Nanobody substitutions against Digenea dynein light chain

Target, dynein light chain from Digenea: MDERKAVIKVCELDERVADEAIHEAAYALDKYQDSKEVADHLKKYFDKKYERTWHCIIGNNFGSSITHGERGLLHFTLDNRTFLLYKWG

Starting nanobody, numbered sequentially along its chain: EVQLLESGGGEVQPGGSLRLSCAASGFTFSNYYMSWYRQAPGKQREWVSTISADGDTQYAESVKGRFTISRDNAKNTLYLQMSSLRAEDTAVYYCAAMIYDPTLGLLKQYWGQGTLVTVKP

Folding the sequences together gives this model.
Amino acid sequence: MDERKAVIKVCELDERVADEAIHEAAYALDKYQDSKEVADHLKKYFDKKYERTWHCIIGNNFGSSITHGERGLLHFTLDNRTFLLYKWG
Amino acid sequence: EVQLLESGGGEVQPGGSLRLSCAASGFTFSNYYMSWYRQAPGKQREWVSTISADGDTQYAESVKGRFTISRDNAKNTLYLQMSSLRAEDTAVYYCAAMIYDPTLGLLKQYWGQGTLVTVKP
């Protein structure tokens, strides 16, 4: 069995919404080679389904300092990449 | 224990149809995305289709218009209706989901054992 794991670092989303974000990330990673396309998929998905505005950063190693809205932050790892998804604006 | 059990595979002529099923247990099925993947001999496993908890669907370009993913949350069952089958669709088809494991504190990908679909030349 090939194991794929998502490790949640910080979650300020409802559990179902966080699961949705992680599954959409897994789908995008399977579909796209470029991290920008993966990030764009997540941002657009959340902008369409939830209140605007969402932002997504993907990398291996980065520092961040951001402001986010209520129930608007998910920080997790998947496939050795770090995802920062947040709502602001 | 999470279990995913595929069924419905078999041999079919080109242009034929098959319906695959995946019986799910050991988690709250209705809360999770479910996916189909396939693996042809000598090739890497490839994504086929995904259905969200809310029923939104996505498809690989190679199957779009020919395959339909669906779910029945009352029966904890995932389906893949395959139509207009081609030789290139010959593969072992796998049911998959990324499911929260409270013991590990993370989401983990689970796979079924697969069901073989053979499209005769």
């Amino acid at each position: 069995m090939d194991e794929r794991k998502a490790v949640i670092k910080v979650c300020e989303l409802d559990e179902r919404v966080a699961d949705e974000a992680i599954h959409e990330a897994a789908y995008a990673l399977d579909k796209y080679q470029d991290s920008k396309e993966v990030a764009d998929h997540l941002k657009k998905y959340f902008d369409k389904k939830y209140e605007r505005t969402w932002h997504c950063i993907i990398g291996n190693n980065f520092g961040s300092s951001i402001t986010h809205g209520e129930r608007g932050l998910l920080h997790f790892t998947l496939d050795n990449r770090t995802f920062l998804l947040y709502k602001w604006g | 224990e999470v279990q995913l059990l595929e069924s419905g595979g078999g041999e079919v002529q080109p242009g034929g149809s098959l319906r695959l099923s995946c019986a799910a247990s050991g988690f709250t099925f209705s809360n999770y995305y479910m996916s189909w993947y396939r693996q042809a001999p000598g090739k890497q496993r490839e994504w086929v289709s995904t259905i969200s908890a809310d029923g939104d669907t996505q498809y690989a370009e190679s199957v779009k218009g020919r395959f339909t993913i669906s779910r029945d949350n009352a029966k904890n069952t995932l389906y893949l209706q395959m139509s207009s089958l081609r030789a290139e669709d010959t593969a072992v088809y796998y049911c998959a989901a990324m499911i929260y494991d409270p013991t590990l504190g993370l989401l983990k990908q689970y796979w079924g054992q697969g069901t073989l679909v053979t499209v005769k030349p």

All structures here are modelled, and all binding effects are predicted from them rather than measured.

1. Y100F is made in CDR3 of the starting nanobody, which serves as the template until a design improves on it. Y100 only grazes target E15. It seems that Y100F, when placed in the template, is unfavorable to predicted binding. The design cannot be placed reliably on the target, which the marginal contact of the tyrosine does not explain. Y100 stays.

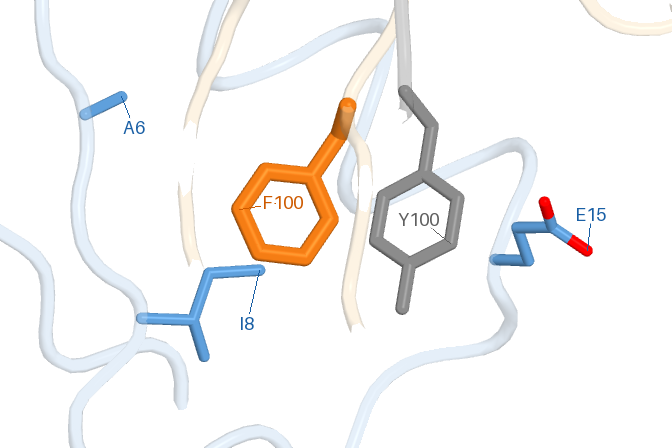
Y100F near target A6, I8 and E15, with the old side chain in gray, the new one in orange and target residues in blue. The close-ups each come from a single predicted structure, whose polar contacts are dashed; the text follows the consensus of the predictions, so the two can differ.

2. Y33R replaces a CDR1 tyrosine that lies against target E20, H23 and E24 and hydrogen-bonds to E24 and Y45. Looking at Y33R, the predicted binding verdict is unfavorable. The nanobody shifts, and R33 rests on target Y27. Binder Y37, D54 and M98 lose polar links to target D30, K49 and H23, respectively. Despite the nearby glutamates, arginine forms no salt bridge, and the ring probably supports the original pose better. Y33 stays.

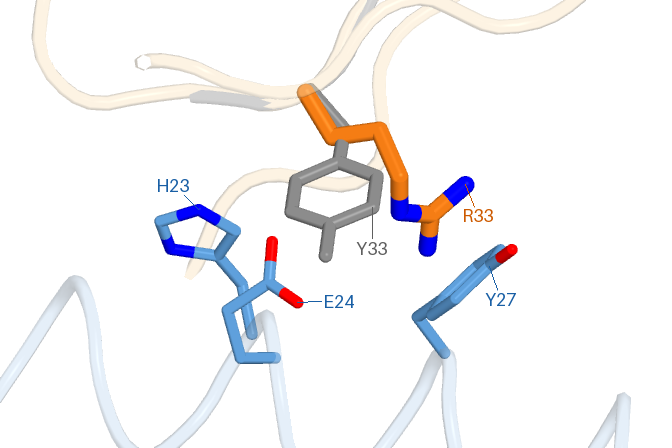
Y33R with target H23, E24 and Y27, the old binder overlaid on the new pose.

3. A53K+M98T changes CDR2 and CDR3. A53 just brushes target R16, while M98 sits against target R4, H23 and L78 and has a backbone hydrogen bond to H23. Status of A53K+M98T: predicted affinity greatly improved over the template. K53 forms a salt bridge with target D19, though close to the like-charged R16, and T98 keeps contact with H23. The pose moves. Binder Y33 loses its hydrogen bonds, Y100 settles onto target A6, and the CDR3 backbone pairs with the target's N-terminal strand in a new register. The gain may come from this reseating, but neither substitution can be credited alone. This design becomes the template.

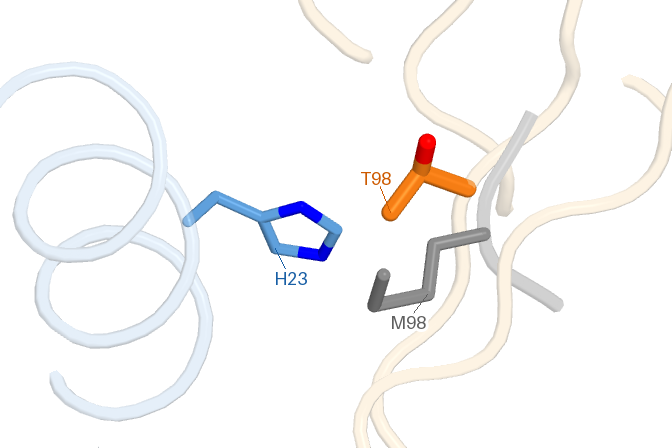
M98T with target H23, the old binder overlaid on the new pose.

4. Q109L alters a CDR3 residue whose backbone hydrogen-bonds to that of target D2. There is reason to expect that Q109L makes binding to the target weaker. L109 keeps the bond and adds contact with D2, but the pose shifts. Binder Y32, Y33 and S52 gain contacts on the target helix, while K53 and D54 lose their salt bridges to target D19 and R16. Those losses may outweigh the added packing. Q109 stays.

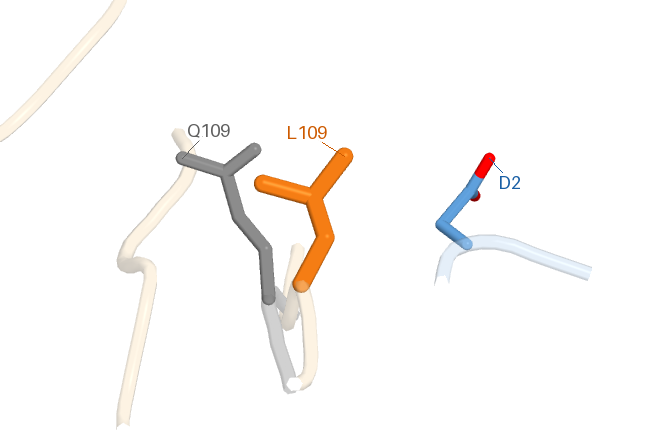
Q109L beside target D2.

5. Y33K+Y100K exchanges two tyrosines for lysines. In this template Y33 touches target H23, and Y100 nestles against target A6, I8 and I22 while hydrogen-bonding to the A6 backbone. It seems that Y33K+Y100K is highly unfavorable to predicted binding. No dependable complex emerges. A charge at the nonpolar patch under position 100 is a plausible cause, although the loss of Y33 may contribute. The template is unchanged.

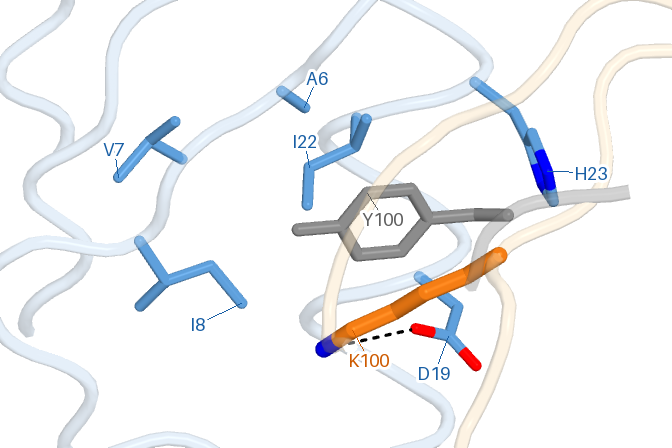
Y100K among target A6, I8, D19, I22 and H23.

6. G105L adds a side chain to a CDR3 glycine that pairs, backbone to backbone, with target A6. Looking at G105L, the computed binding verdict is unfavorable. L105 preserves the pairing and reaches target V7, but binder Y100 loses touch with target I8. Glycine may permit a loop shape that leucine strains. G105 stays.

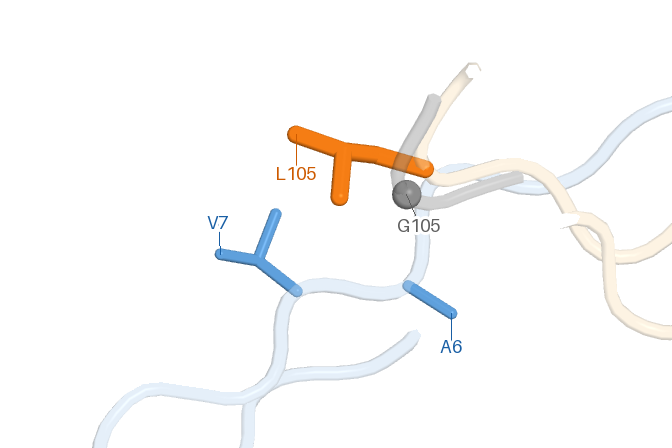
G105L beside target A6 and V7.

7. T98I+Y110P changes both ends of CDR3, where T98 contacts target H23 and Y110 contacts target M1. Status of T98I+Y110P: predicted affinity sharply diminished versus the template. Both contacts persist, and I98 adds a backbone hydrogen bond to H23. Binder Y33 and Y37 gain hydrogen bonds to target E24 and D30, while Q58 loses its own to E24. These changes do not explain so large a drop. Proline might distort the backbone next to the paired segment, but its effect is not isolated. Neither substitution is kept.

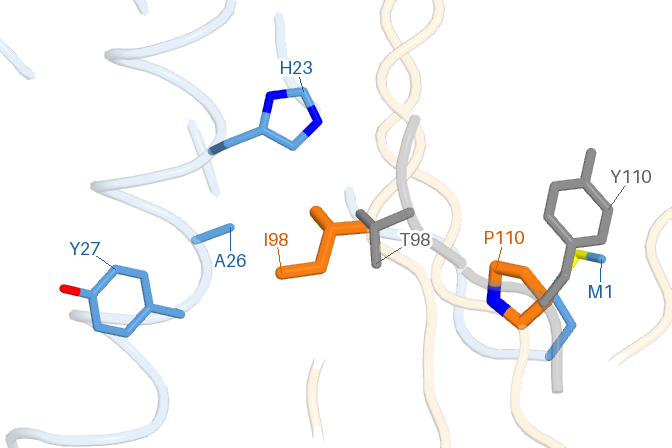
T98I+Y110P with target M1, H23, A26 and Y27.

8. L106S+L107Y replaces adjacent CDR3 leucines. L106 lies across target E3 and K5, and L107 both touches target R4 and pairs with its backbone. There is reason to expect that L106S+L107Y makes binding much weaker. The model finds no convincing placement. Serine may cover too little of the target strand, tyrosine may be too bulky, or both. The leucines stay.

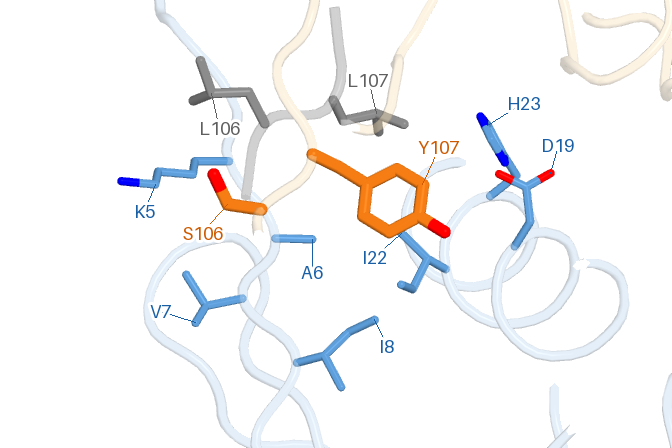
L106S+L107Y near target K5, A6, V7, I22 and H23.

9. Y100S puts a small hydroxyl-bearing residue in place of the ring that meets target A6, I8 and I22. It seems that Y100S, when placed in the template, is very unfavorable to modelled binding. The bound pose becomes uncertain. As the only substitution, it suggests that this patch needs a large nonpolar surface, which a hydroxyl on a short side chain cannot supply. The template is unchanged.

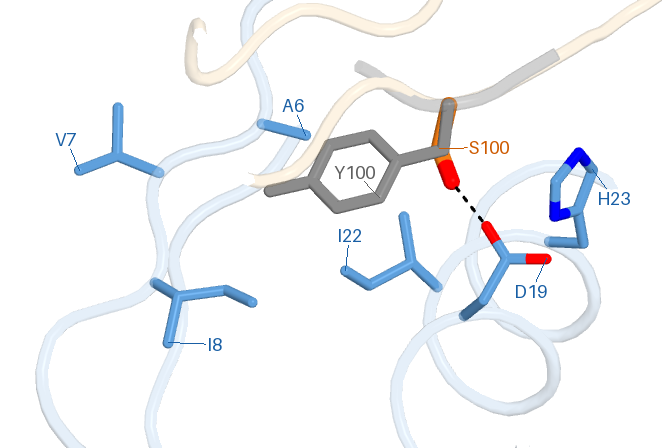
Y100S among target A6, I8, D19, I22 and H23.

10. D54W+Y100E removes an acid from CDR2 and adds one to CDR3. D54 forms salt bridges with target R16 and K49, close to the like-charged E20, and Y100 covers target A6, I8 and I22. Looking at D54W+Y100E, the predicted verdict is strongly unfavorable. No trustworthy pose results. Glutamate probably suits the nonpolar patch poorly, in line with the serine and lysine designs, though D54W may share the blame. Both are dropped.

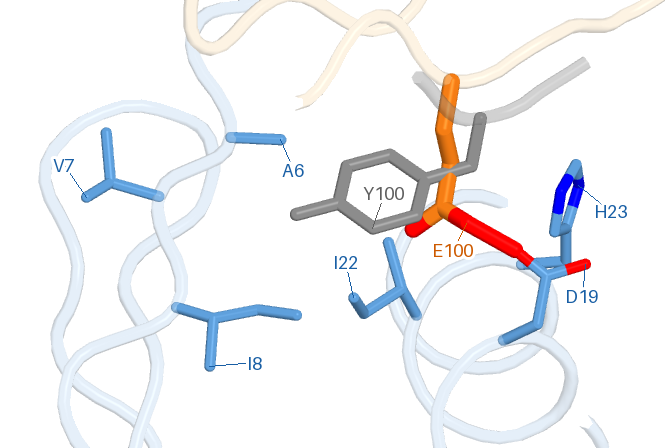
Y100E among target A6, I8, D19, I22 and H23.

11. D54F+Y100F places phenylalanine at the same two positions, where D54 pairs with target R16 and K49 and Y100 covers the patch and hydrogen-bonds to target A6. Status of D54F+Y100F: predicted affinity roughly retained from the template. F54 leans on R16 in place of the salt bridges. F100 gives up the hydrogen bond but still meets A6, I8 and I22. The substitutions could each be neutral, or they could offset one another. The template is unchanged.

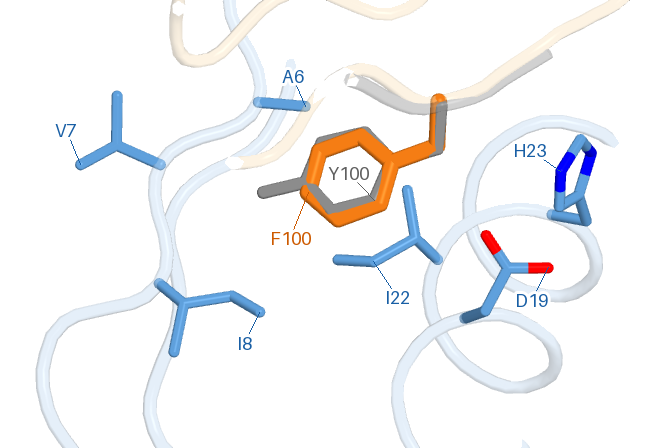
Y100F among target A6, I8, D19, I22 and H23.

12. D56W replaces a CDR2 aspartate that forms a salt bridge with target K49 and sits near the acidic target E20. There is reason to expect that D56W makes binding neither stronger nor weaker. W56 spreads over target Y45, K48 and K49. The new packing and the relief of repulsion plausibly balance the lost salt bridge. D56 stays.

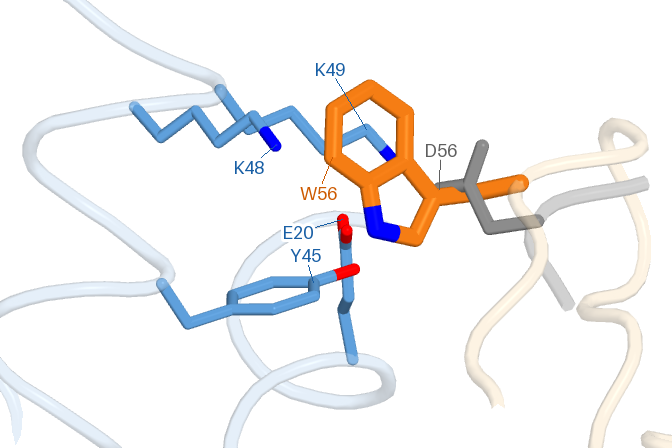
D56W with target E20, Y45, K48 and K49.

13. L106F enlarges the CDR3 side chain lying across target E3 and K5. It seems that L106F, when placed in the template, is inconsequential for predicted binding. F106 keeps those contacts and adds target R4, while the side chain of binder L107 trades R4 for target I22 and H23. Packing appears to be redistributed without net benefit, so either large hydrophobic residue may serve. L106 stays.

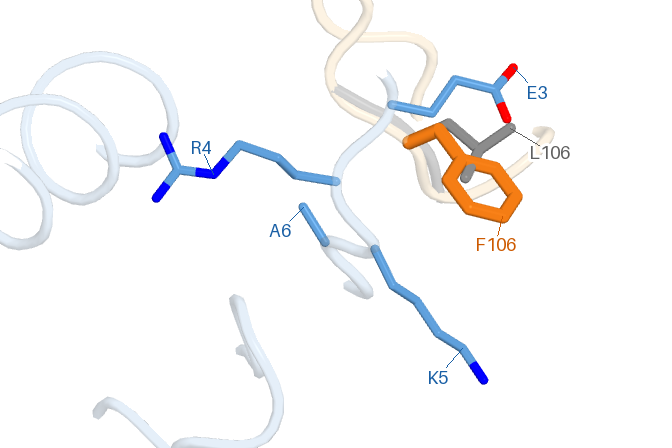
L106F with target E3, R4, K5 and A6.

14. Y100F is now made alone in the A53K+M98T template, where Y100 contacts target A6, I8 and I22 and hydrogen-bonds to the A6 backbone. Looking at Y100F, the predicted binding verdict is favorable. F100 keeps the ring contacts without the hydrogen bond, perhaps because that bond does not repay the cost of burying a hydroxyl. The contrast with design 1 probably reflects the pose, since the starting nanobody does not seat this ring on the patch. Comparison with design 11 suggests that D54F cancels the gain there. This design becomes the template.

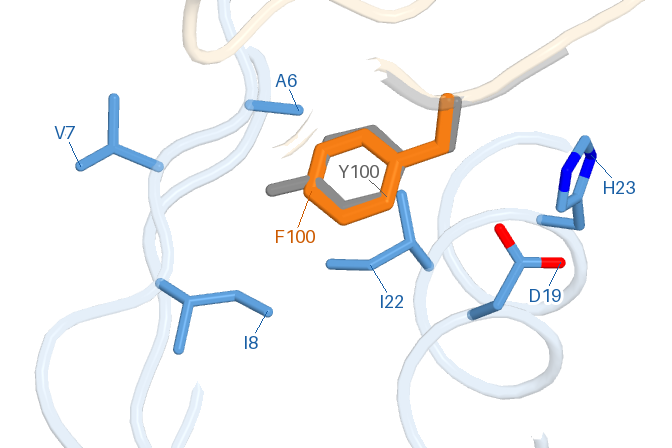
Y100F with target A6, V7, I8, D19, I22 and H23.

15. L107S shortens the CDR3 residue that rests against target R4 and pairs with its backbone. Status of L107S: computed affinity greatly diminished versus the template. The nanobody no longer docks with any certainty. Serine could make the same backbone bond, so the leucine side chain likely helps hold this segment in place. L107 stays.

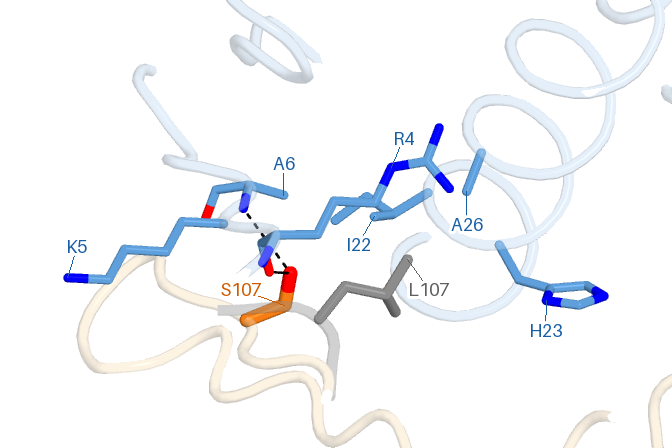
L107S with target R4, K5, A6, I22, H23 and A26.

16. G105L is made in the template carrying F100, with G105 still paired to the backbone of target A6. There is reason to expect that G105L makes binding far weaker. L105 retains the pairing and touches target V7, and binder L106 gains contact with target K5. The contacts do not account for the loss, but a backbone preference for glycine would fit both this result and design 6. G105 stays.

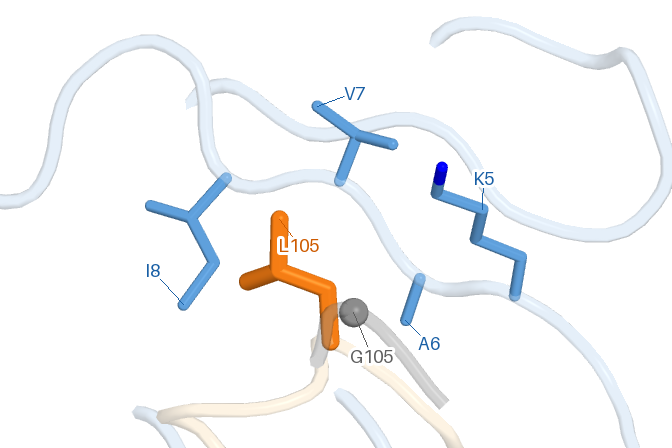
G105L with target K5, A6, V7 and I8.

17. Q58K changes a CDR2 glutamine that hydrogen-bonds to target E24. It seems that Q58K, when placed in the template, is favorable to predicted binding. K58 forms a salt bridge with E24 and lies along target Y27. Lysine probably suits both neighbors, offering its charge to the acid and its aliphatic stem to the ring. This design becomes the template.

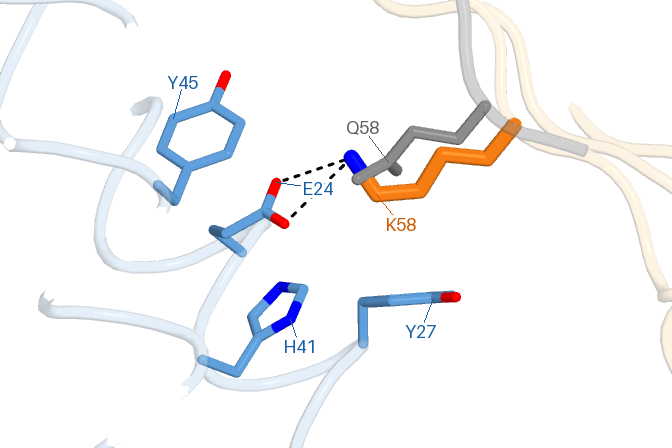
Q58K with target E24, Y27, H41 and Y45.

18. Q109T puts a shorter, branched polar side chain on the CDR3 residue paired with the backbone of target D2. Looking at Q109T, the modelled binding verdict is neutral. T109 makes the same backbone bond. Taken with design 4, this suggests that the position works mainly through its main chain and accepts a polar side chain more readily than leucine. Q109 stays.

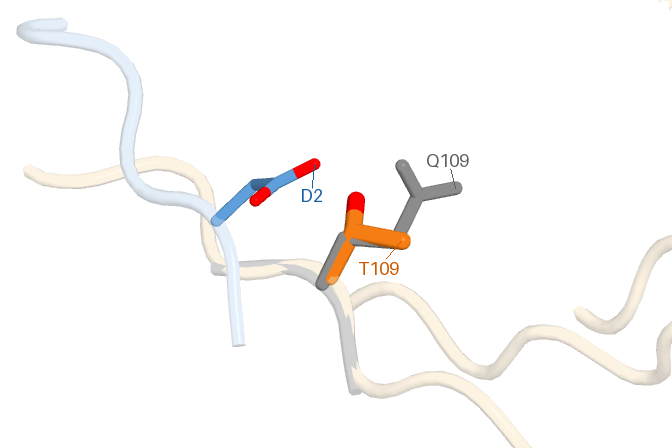
Q109T beside target D2.

The best design overall is design 17, which carries A53K+Q58K+M98T+Y100F. Its interface is modelled with confidence, and it is predicted to bind far better than the starting nanobody.

Final sequence: EVQLLESGGGEVQPGGSLRLSCAASGFTFSNYYMSWYRQAPGKQREWVSTISKDGDTKYAESVKGRFTISRDNAKNTLYLQMSSLRAEDTAVYYCAATIFDPTLGLLKQYWGQGTLVTVKP

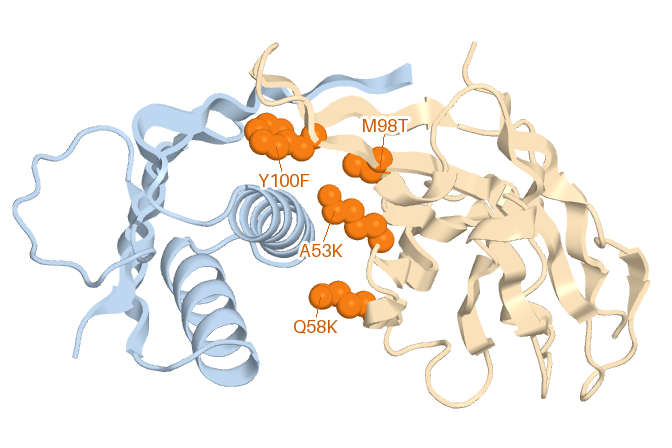
The whole final complex, with the target in pale blue, the binder in pale orange and the side chains that differ from the start as orange spheres.

The predictions favor a binder whose CDR3 runs along the target's N-terminal strand, with binder G105, L107 and Q109 paired to the backbones of target A6, R4 and D2. They favor glycine at 105, leucine or phenylalanine at 106, leucine at 107, and glutamine or threonine at 109. Binder Y110 and W111 extend the contact to target M1 and D2. In this pose, position 100 calls for an aromatic ring on target A6, I8 and I22, preferably phenylalanine.

Along the target helix, the favored design sets binder K53 and K58 against D19 and E24, binder Y33 and T98 against H23, and binder W47 against Y27. K58 has support on its own, whereas K53 and T98 are supported only as a pair. Binder position 56 accepts either aspartate or tryptophan.

The predictions argue against small or charged residues at binder position 100, serine at 107, and leucine at 105 or 109. They also disfavor arginine at 33 in the starting pose and, less certainly, proline at 110. Added contacts do not reliably improve predicted binding, and a substitution disfavored in one pose can be worth testing again once the pose has moved.